# Fitting an antibody Fv to a charged, helical site on a sulfurtransferase

Charged side chains are costly to cover, because a binder must replace the water around them with well-placed polar partners. This site on a sulfurtransferase from Asterozoa posed that problem, mixing acidic residues with an arginine, a histidine and a few hydrophobic side chains. All structures and outcomes here were computed, and none came from an assay.

Target sequence: MSAESSQPPLEDEDHVYYDGLVRRIKSGNLQLIEVRNAPELEATGTIIENICHVPVPELADALHLPDEEFEARYGHRKPQKTDDNVVFTCRIGNRSLKALNIARELGYTKARHYPGGWTEWVKKNKLALPTK

Starting Fv: VH: DVQLQESGPSLVKPSQTLSLTCSVTGDSVSSGLWSWIRKFPGNRLEYMGYVSSSGSTSYNPSLKSRISITRDTSKNQYYLDLNSVTTEDTATYYCANFFLSYWGQGTLVTVSA VL: DIVLTQSPATLSVTPGNSVSLSCRASQSVKKLLHWYQQKSHESPRLLIKYTSERDSGIPSRFRGRGRGTRFRLSINSVETEDFGMYFCQQRYDGHPTFGGGTKLEIK

Predicted starting complex, target first:
């Protein structure tokens, strides 16, 4: 009998956890949306290069743009309501949960968020934290 | 601070179109999503729909054949048109933002012959 | 449509006492449940968003809790300004509905 008593889930209805996010990044089955403010991203970096960046205050409007206008503004295809690979991320999970709530109220019922956020990502990937 | 104000007729005859205006100050109709809600006699609230900054709409399915929500960004206003009204459409009509955190004062519209 | 059933329909209370109002959803709305107050001759006022987050300026005596299909609004030590109608509202899947309301009145 193996000792597998604490293997965390990859995902659940609301969440994509760290190991689940790593797998989705590798496979490319992911629309990761960063909802922190631009200065935070400049200071820390992002989980992936060329991340789709939609700050929380403009998310509802952004999801109502025509597909071509969303892509022109954000550099990514617009998420669709039927998509099951939309994941929001922020610093520690609070703003990404707000983003998830907004998206679900707009009919994106399969959307999820990464609750660990940038802080967990840095720790798990052993990235240097900014010193100031 | 954001303020919303409904205006329009208080009396509409059956089969006519009910048309209301919401004037917005302190924010821009060209950003955000803007809603209409109504309250019937007996305190039942019904969400009617919204219009986005790009002009796209979402309507309550029970009203979809009769409702139109539009906007005019140059006047900073948005509008409700409800076609083919009956006495069952008698209600107080409210405009509000998408998150329903800012409401107009409401306007009573009576549908009567 | 997701039906929200509020109970009781009317709640009589002496100021200073505490009350709890119920909202039940016909299917899960997760935590996407909001509470509004409407006093006589006023517009609805947002009290609680996303089950438990008070809106700006809402007194701490108002508290929300719940998940899925069962939600409650508590008012600790009811004040005379609290009398009026209380509505729950959900917006799961982009199709908003309101509960039928609870009238809070002086005993």
């Amino acid at each position: 009998m193996s000792a597998e008593s604490s293997q965390p889930p990859l995902e659940d209805e609301d969440h994509v956890y760290y190991d689940g996010l790593v797998r989705r990044i590798k496979s490319g089955n992911l629309q990761l949306i960063e909802v922190r403010n631009a200065p935070e991203l400049e200071a820390t970096g992002t989980i992936i290069e060329n991340i789709c960046h939609v700050p929380v205050p403009e998310l509802a409007d952004a999801l109502h743009l025509p597909d071509e206008e969303f892509e022109a503004r954000y550099g990514h295809r617009k998420p669709q309501k039927t998509d099951d690979n939309v994941v929001f991320t922020c610093r520690i999970g609070n703003r990404s949960l707000k983003a998830l709530n907004i998206a679900r109220e707009l009919g994106y019922t399969k959307a999820r968020h990464y609750p660990g956020g940038w802080t967990e990502w840095v720790k798990k990937n052993k990235l240097a934290l900014p010193t100031k | 601070d954001v303020q919303l104000q409904e205006s329009g007729p208080s009396l509409v005859k059956p089969s006519q179109t009910l048309s209301l205006t919401c004037s917005v100050t302190g924010d821009s109709v060209s950003s955000g999503l803007w809603s209409w809600i109504r309250k019937f006699p007996g305190n039942r609230l019904e969400y009617m729909g919204y219009v986005s900054s790009s002009g796209s709409t979402s309507y309550n399915p029970s009203l979809k054949s009769r409702i139109s929500i539009t906007r005019d960004t140059s006047k900073n206003q948005y509008y409700l048109d409800l076609n083919s009204v009956t006495t069952e459409d008698t209600a107080t009509y409210y405009c509000a933002n998408f998150f329903l955190s800012y409401w107009g004062q409401g306007t009573l519209v009576t549908v009567s012959a | 449509d997701i039906v929200l059933t509020q109970s009781p329909a009317t709640l009589s209370v002496t100021p200073g006492n505490s009350v709890s109002l119920s909202c039940r959803a016909s299917q899960s709305v997760k935590k996407l449940l909001h509470w509004y107050q409407q006093k006589s001759h006023e517009s609805p006022r947002l009290l609680i968003k996303y089950t438990s987050e008070r809106d700006s300026g809402i007194p701490s005596r108002f508290r929300g809790r719940g998940r899925g299909t069962r939600f409650r609004l508590s008012i600790n030590s009811v004040e005379t300004e609290d009398f009026g109608m209380y509505f729950c509202q959900q917006r799961y899947d982009g199709h908003p509905t309101f509960g039928g309301g609870t009238k809070l009145e002086i005993k």

Binder residues are labeled VH or VL and numbered sequentially along each chain. Initially, VH met target D61 and H64 and reached I102 and L106, while VL covered target N101, R104, E105 and nearby loops. Each candidate was built from the best design so far, called the parent.

## VL Y50L/G94L

VL Y50 lay against target N101 and E105 and hydrogen-bonded to E105, while VL G94 bonded to that glutamate backbone to backbone. When Y50L/G94L was modeled, the complex was strongly destabilized, and the parent was kept. No reliable pose emerged. Losing the hydroxyl or crowding the glycine's position could have been responsible.

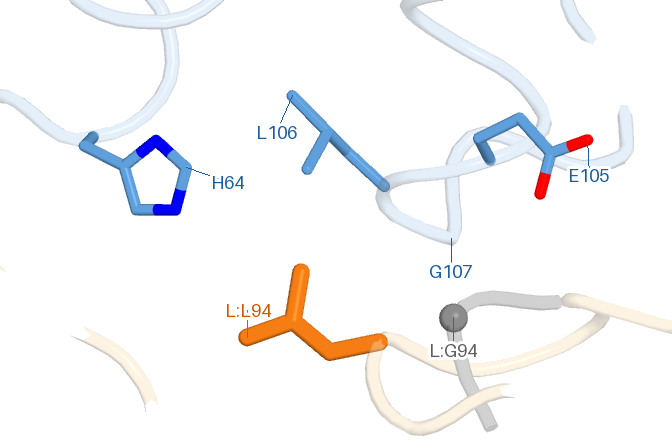
VL G94L, with the old residue gray, the new one orange, and target H64, E105, L106 and G107 blue. Throughout, dashed lines are the polar contacts of just the one model drawn; the text counts only contacts that most of the models share.

## VL Y50R/Y92E

This candidate replaced VL Y50, beside target N101 and E105, and VL Y92, which rested on target T109. Bottom line on Y50R/Y92E: much poorer predicted binding, so neither was retained. The binder's placement was uncertain. Although arginine can pair with glutamate, it may have fitted poorly in the ring's place.

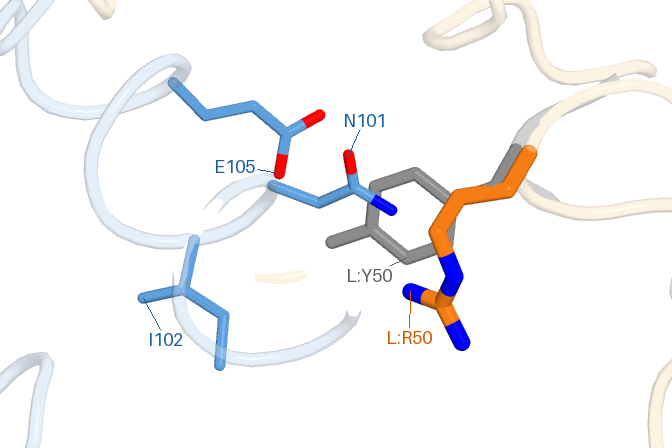
VL Y50R overlaid on the parent's pose, near target N101, I102 and E105.

## VL K31N/R54L

Neither VL K31 nor VL R54 touched the target consistently. K31N/R54L probably improved binding, according to the prediction, and became the parent. VL N31 hydrogen-bonded to target N101, while VL L54 made no steady contact. VL K30 gained a bond to target T109's backbone, and VL R91 a salt bridge with target E105. The short amide plausibly suited its polar neighbor, though neither mutation was tested alone.

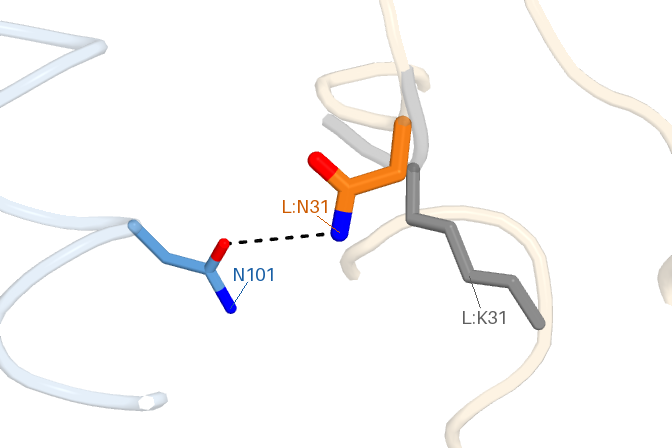
VL K31N with target N101.

## VL H95Q

VL H95 had no lasting target contact. When H95Q was modeled, the complex was essentially unaffected, and histidine stayed. Glutamine found no partner either, probably because the position lay too far away.

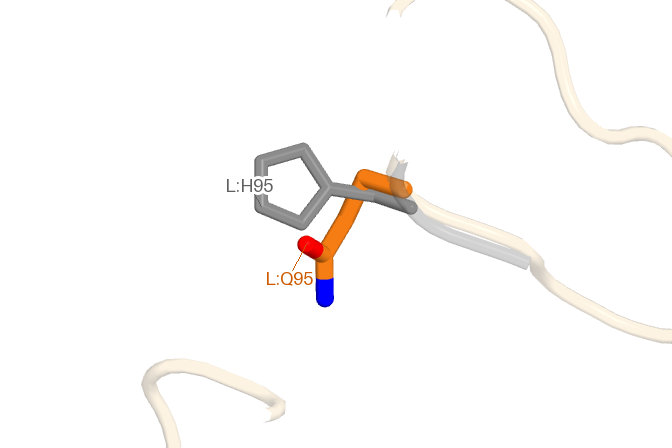
VL H95Q, with no target residue near enough to draw.

## VH S31K and VL K30A

VH S31 grazed target D61. VL K30 lay against target E13, formed a salt bridge with it and bonded to T109's backbone, close to the like-charged R104. Bottom line on S31K/K30A: far weaker predicted binding, and the pair was dropped. With no dependable pose, the missing salt bridge was only one possible cause.

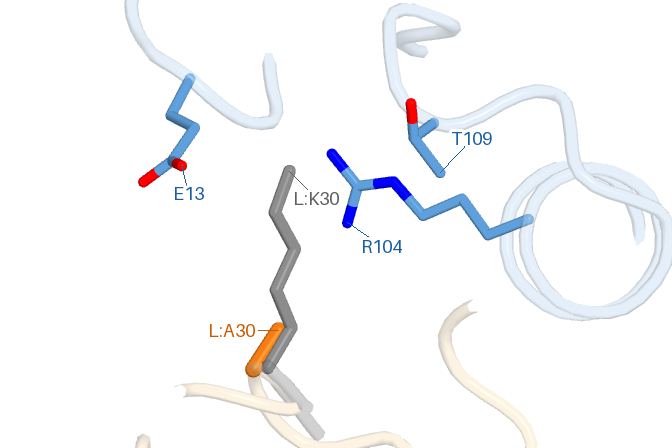
VL K30A overlaid on the parent's pose, near target E13, R104 and T109.

## VL Y92L

The VL Y92 ring leaned on target T109. Y92L probably made no difference to modeled binding and was not adopted. Leucine only brushed target R104 and T109, and VL K30 lost some contact, suggesting that these interactions were dispensable.

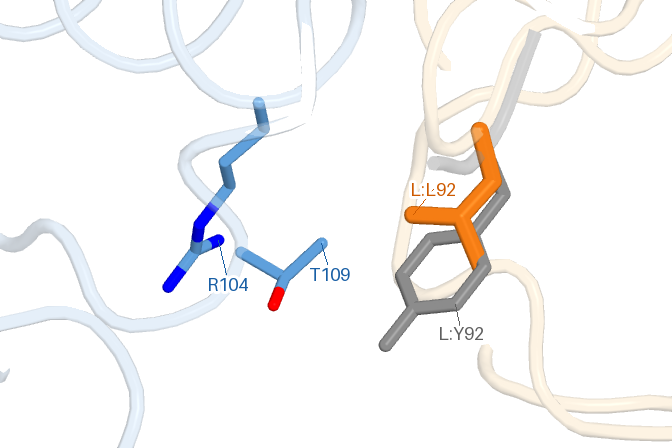
VL Y92L with target R104 and T109.

## VL D93G

VL D93 sat against target T109. When D93G was modeled, the complex was stabilized, giving a new parent. Glycine made a backbone hydrogen bond with target R104, and VH F98 reached target E105. Meanwhile, VL K30 loosened its hold on target E13 and T109, and VL R67 lost a salt bridge with target D14. Aspartate had made the same backbone bond in the starting design, so flexibility or charge removal may better explain the gain.

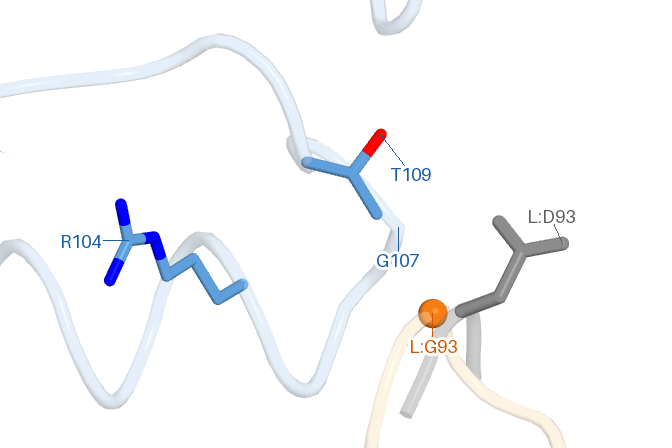
VL D93G with target R104, G107 and T109.

## VH F99L and VL K30N

VH F99 contacted target I102, while VL K30 formed salt bridges with target E13 and D14. Bottom line on F99L/K30N: poorer predicted binding, leaving the parent in place. Leucine merely skimmed target E105, and asparagine hydrogen-bonded to target E13. VL R67 paired with both loop acids but approached target R104. Reduced packing or the lost charge could explain the decline.

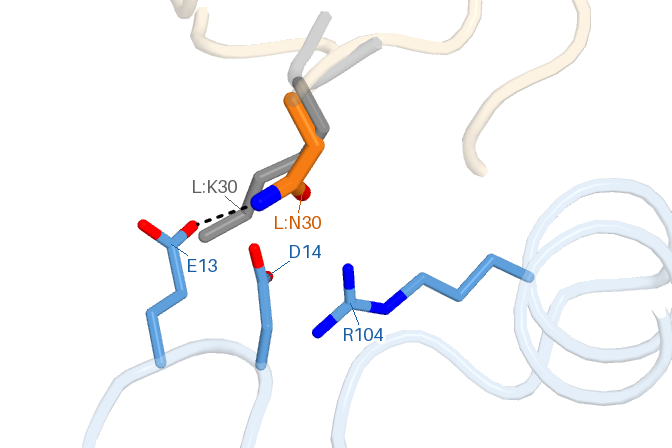
VL K30N with target E13, D14 and R104.

## VH F98R and VL N31Q

VH F98 covered target E105 and L106, and VL N31 bonded to target N101. F98R/N31Q probably impaired binding severely in the model and was discarded. No trustworthy pose resulted. A charge beside the target's leucine may have been costly, or the longer amide may have overshot its partner.

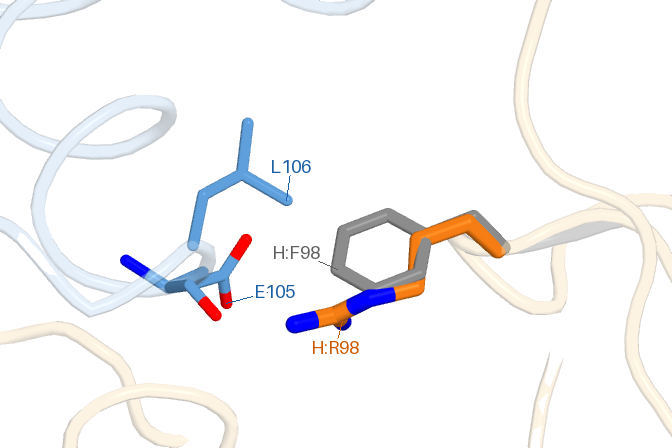
VH F98R overlaid on the parent's pose, near target E105 and L106.

## VH F98V

Here only VH F98, lying on target E105 and L106, changed. When F98V was modeled, the complex was about as stable, and phenylalanine remained. Valine made no steady contact, and VH G32 lost its bond to target D61. However, VH F99 reached target A60, and VL R91 traded its salt bridge for a bond to target E105's backbone, perhaps compensating.

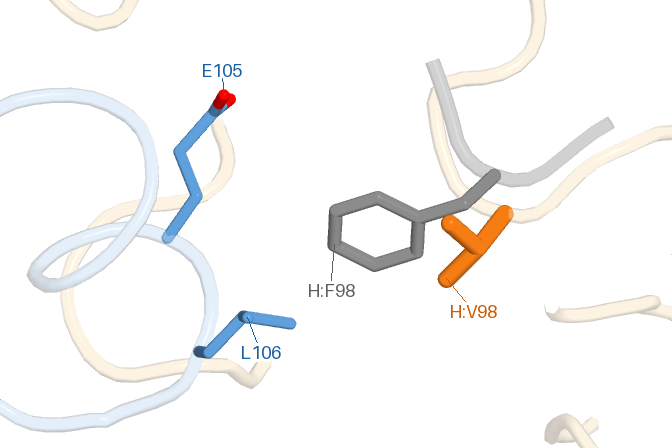
VH F98V with target E105 and L106.

## VL N31K/G93D

These reversions replaced VL N31, bonded to target N101, and VL G93, bonded to target R104's backbone. Bottom line on N31K/G93D: much poorer computed binding, so the parent stood. Lysine lost the N101 bond, while aspartate kept the backbone bond and touched target T109. VH F98 slipped off target E105. Since VL L54 was still present, position 31, 93 or both evidently mattered.

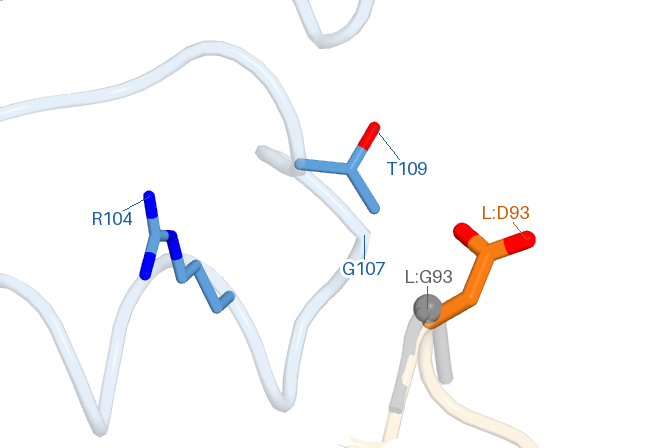
VL G93D with target R104, G107 and T109.

## VH Y50Q and VL L32D

VH Y50 pressed against and hydrogen-bonded to target H64, while VL L32 nestled among target N101, R104 and E105. Y50Q/L32D was predicted to impair binding greatly and was set aside. The pose was unresolved, but repulsion between aspartate and target E105, or loss of the tyrosine ring, offered plausible causes.

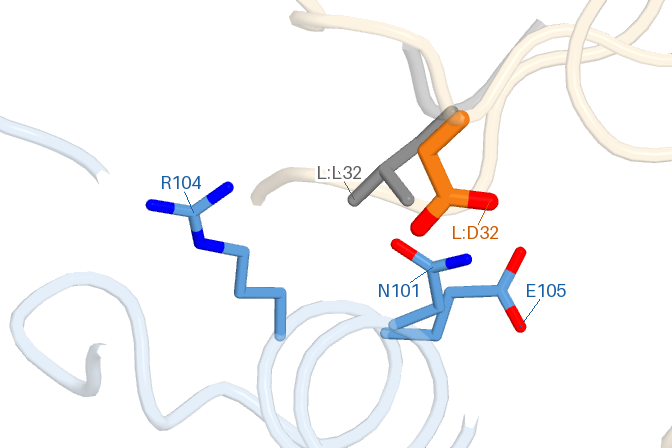
VL L32D overlaid on the parent's pose, near target N101, R104 and E105.

## VH F98R and VL R91Y

VH F98 touched target E105 and L106, and VL R91 lay along E105 in a salt bridge. When F98R/R91Y was modeled, the complex was severely destabilized, and neither mutation was kept. No credible pose emerged. The valine candidate had tolerated losing both ring and bridge, so the incoming side chains were perhaps the problem.

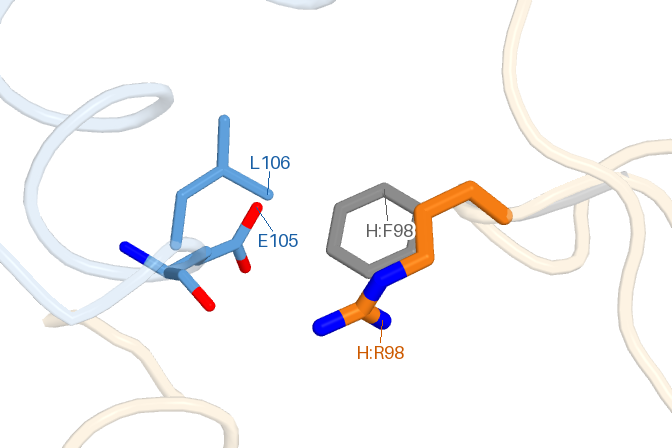
VH F98R placed on the parent's pose, beside target E105 and L106.

## VL Y50Q

VL Y50 spanned target N101 and E105, hydrogen-bonding to the latter. Y50Q probably weakened binding sharply, as modeled, and tyrosine was retained. Glutamine scarcely reached target N101, and VH F98 lost touch with target E105. A flexible amide apparently could not replace a ring that both packed and positioned a hydroxyl.

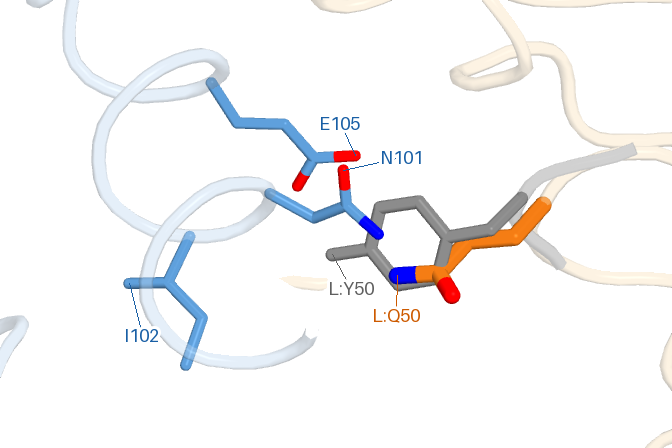
VL Y50Q with target N101, I102 and E105.

## VH F99Y/L100M

VH F99 rested on target I102, whereas VH L100 had no consistent target contact. Bottom line on F99Y/L100M: improved predicted binding, and both were carried forward. Tyrosine only grazed target I102 and E105, methionine found no steady partner, and VL K30 gained packing against target R104. These contacts did not readily explain the improvement.

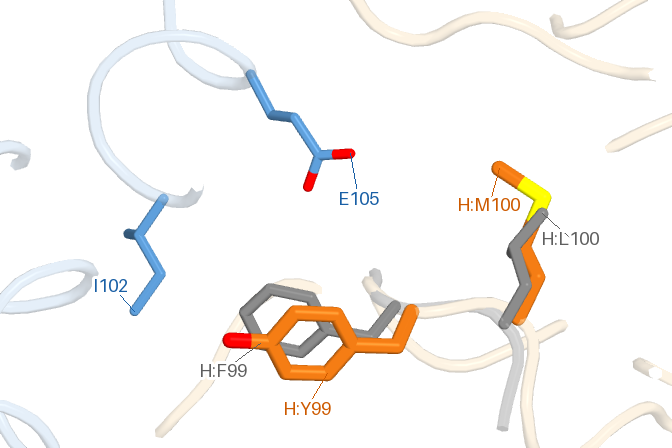
VH F99Y/L100M with target I102 and E105.

## What the target wants from a binder

The best design combined VH F99Y/L100M with VL K31N/R54L/D93G. It had a confidently modeled interface and was predicted to bind far better than the start.

Final Fv: VH: DVQLQESGPSLVKPSQTLSLTCSVTGDSVSSGLWSWIRKFPGNRLEYMGYVSSSGSTSYNPSLKSRISITRDTSKNQYYLDLNSVTTEDTATYYCANFYMSYWGQGTLVTVSA VL: DIVLTQSPATLSVTPGNSVSLSCRASQSVKNLLHWYQQKSHESPRLLIKYTSELDSGIPSRFRGRGRGTRFRLSINSVETEDFGMYFCQQRYGGHPTFGGGTKLEIK

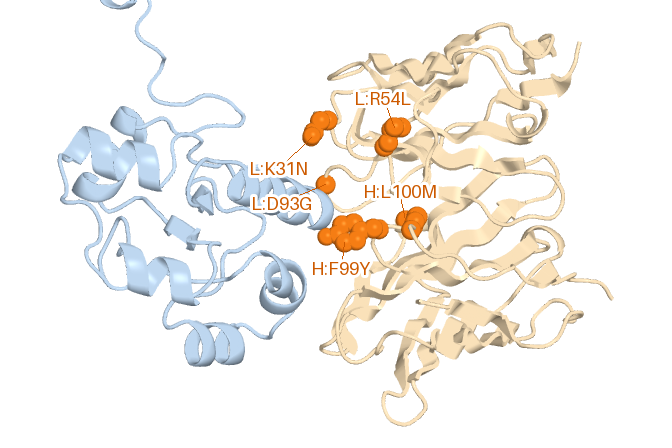
The final complex, with the target pale blue, the binder pale orange and mutated side chains as orange spheres.

The predictions favored surrounding target E105 with packing and polar partners: VL Y50 most clearly, alongside VL L32, H34 and R91. They also favored a short amide at VL 31 facing target N101, and glycines at VL 93 and 94 against the target backbone. The best design kept lysine at VL 30 for target E13 and D14 and tyrosine at VH 50 for target H64, though both were tested only in paired mutations.

VL 92, VL 95 and VH 98 each tolerated a substitution. The predictions argued against removing the VL Y50 ring and, less directly, against an acid at VL 32, bulk at VL 94 or arginine at VH 98.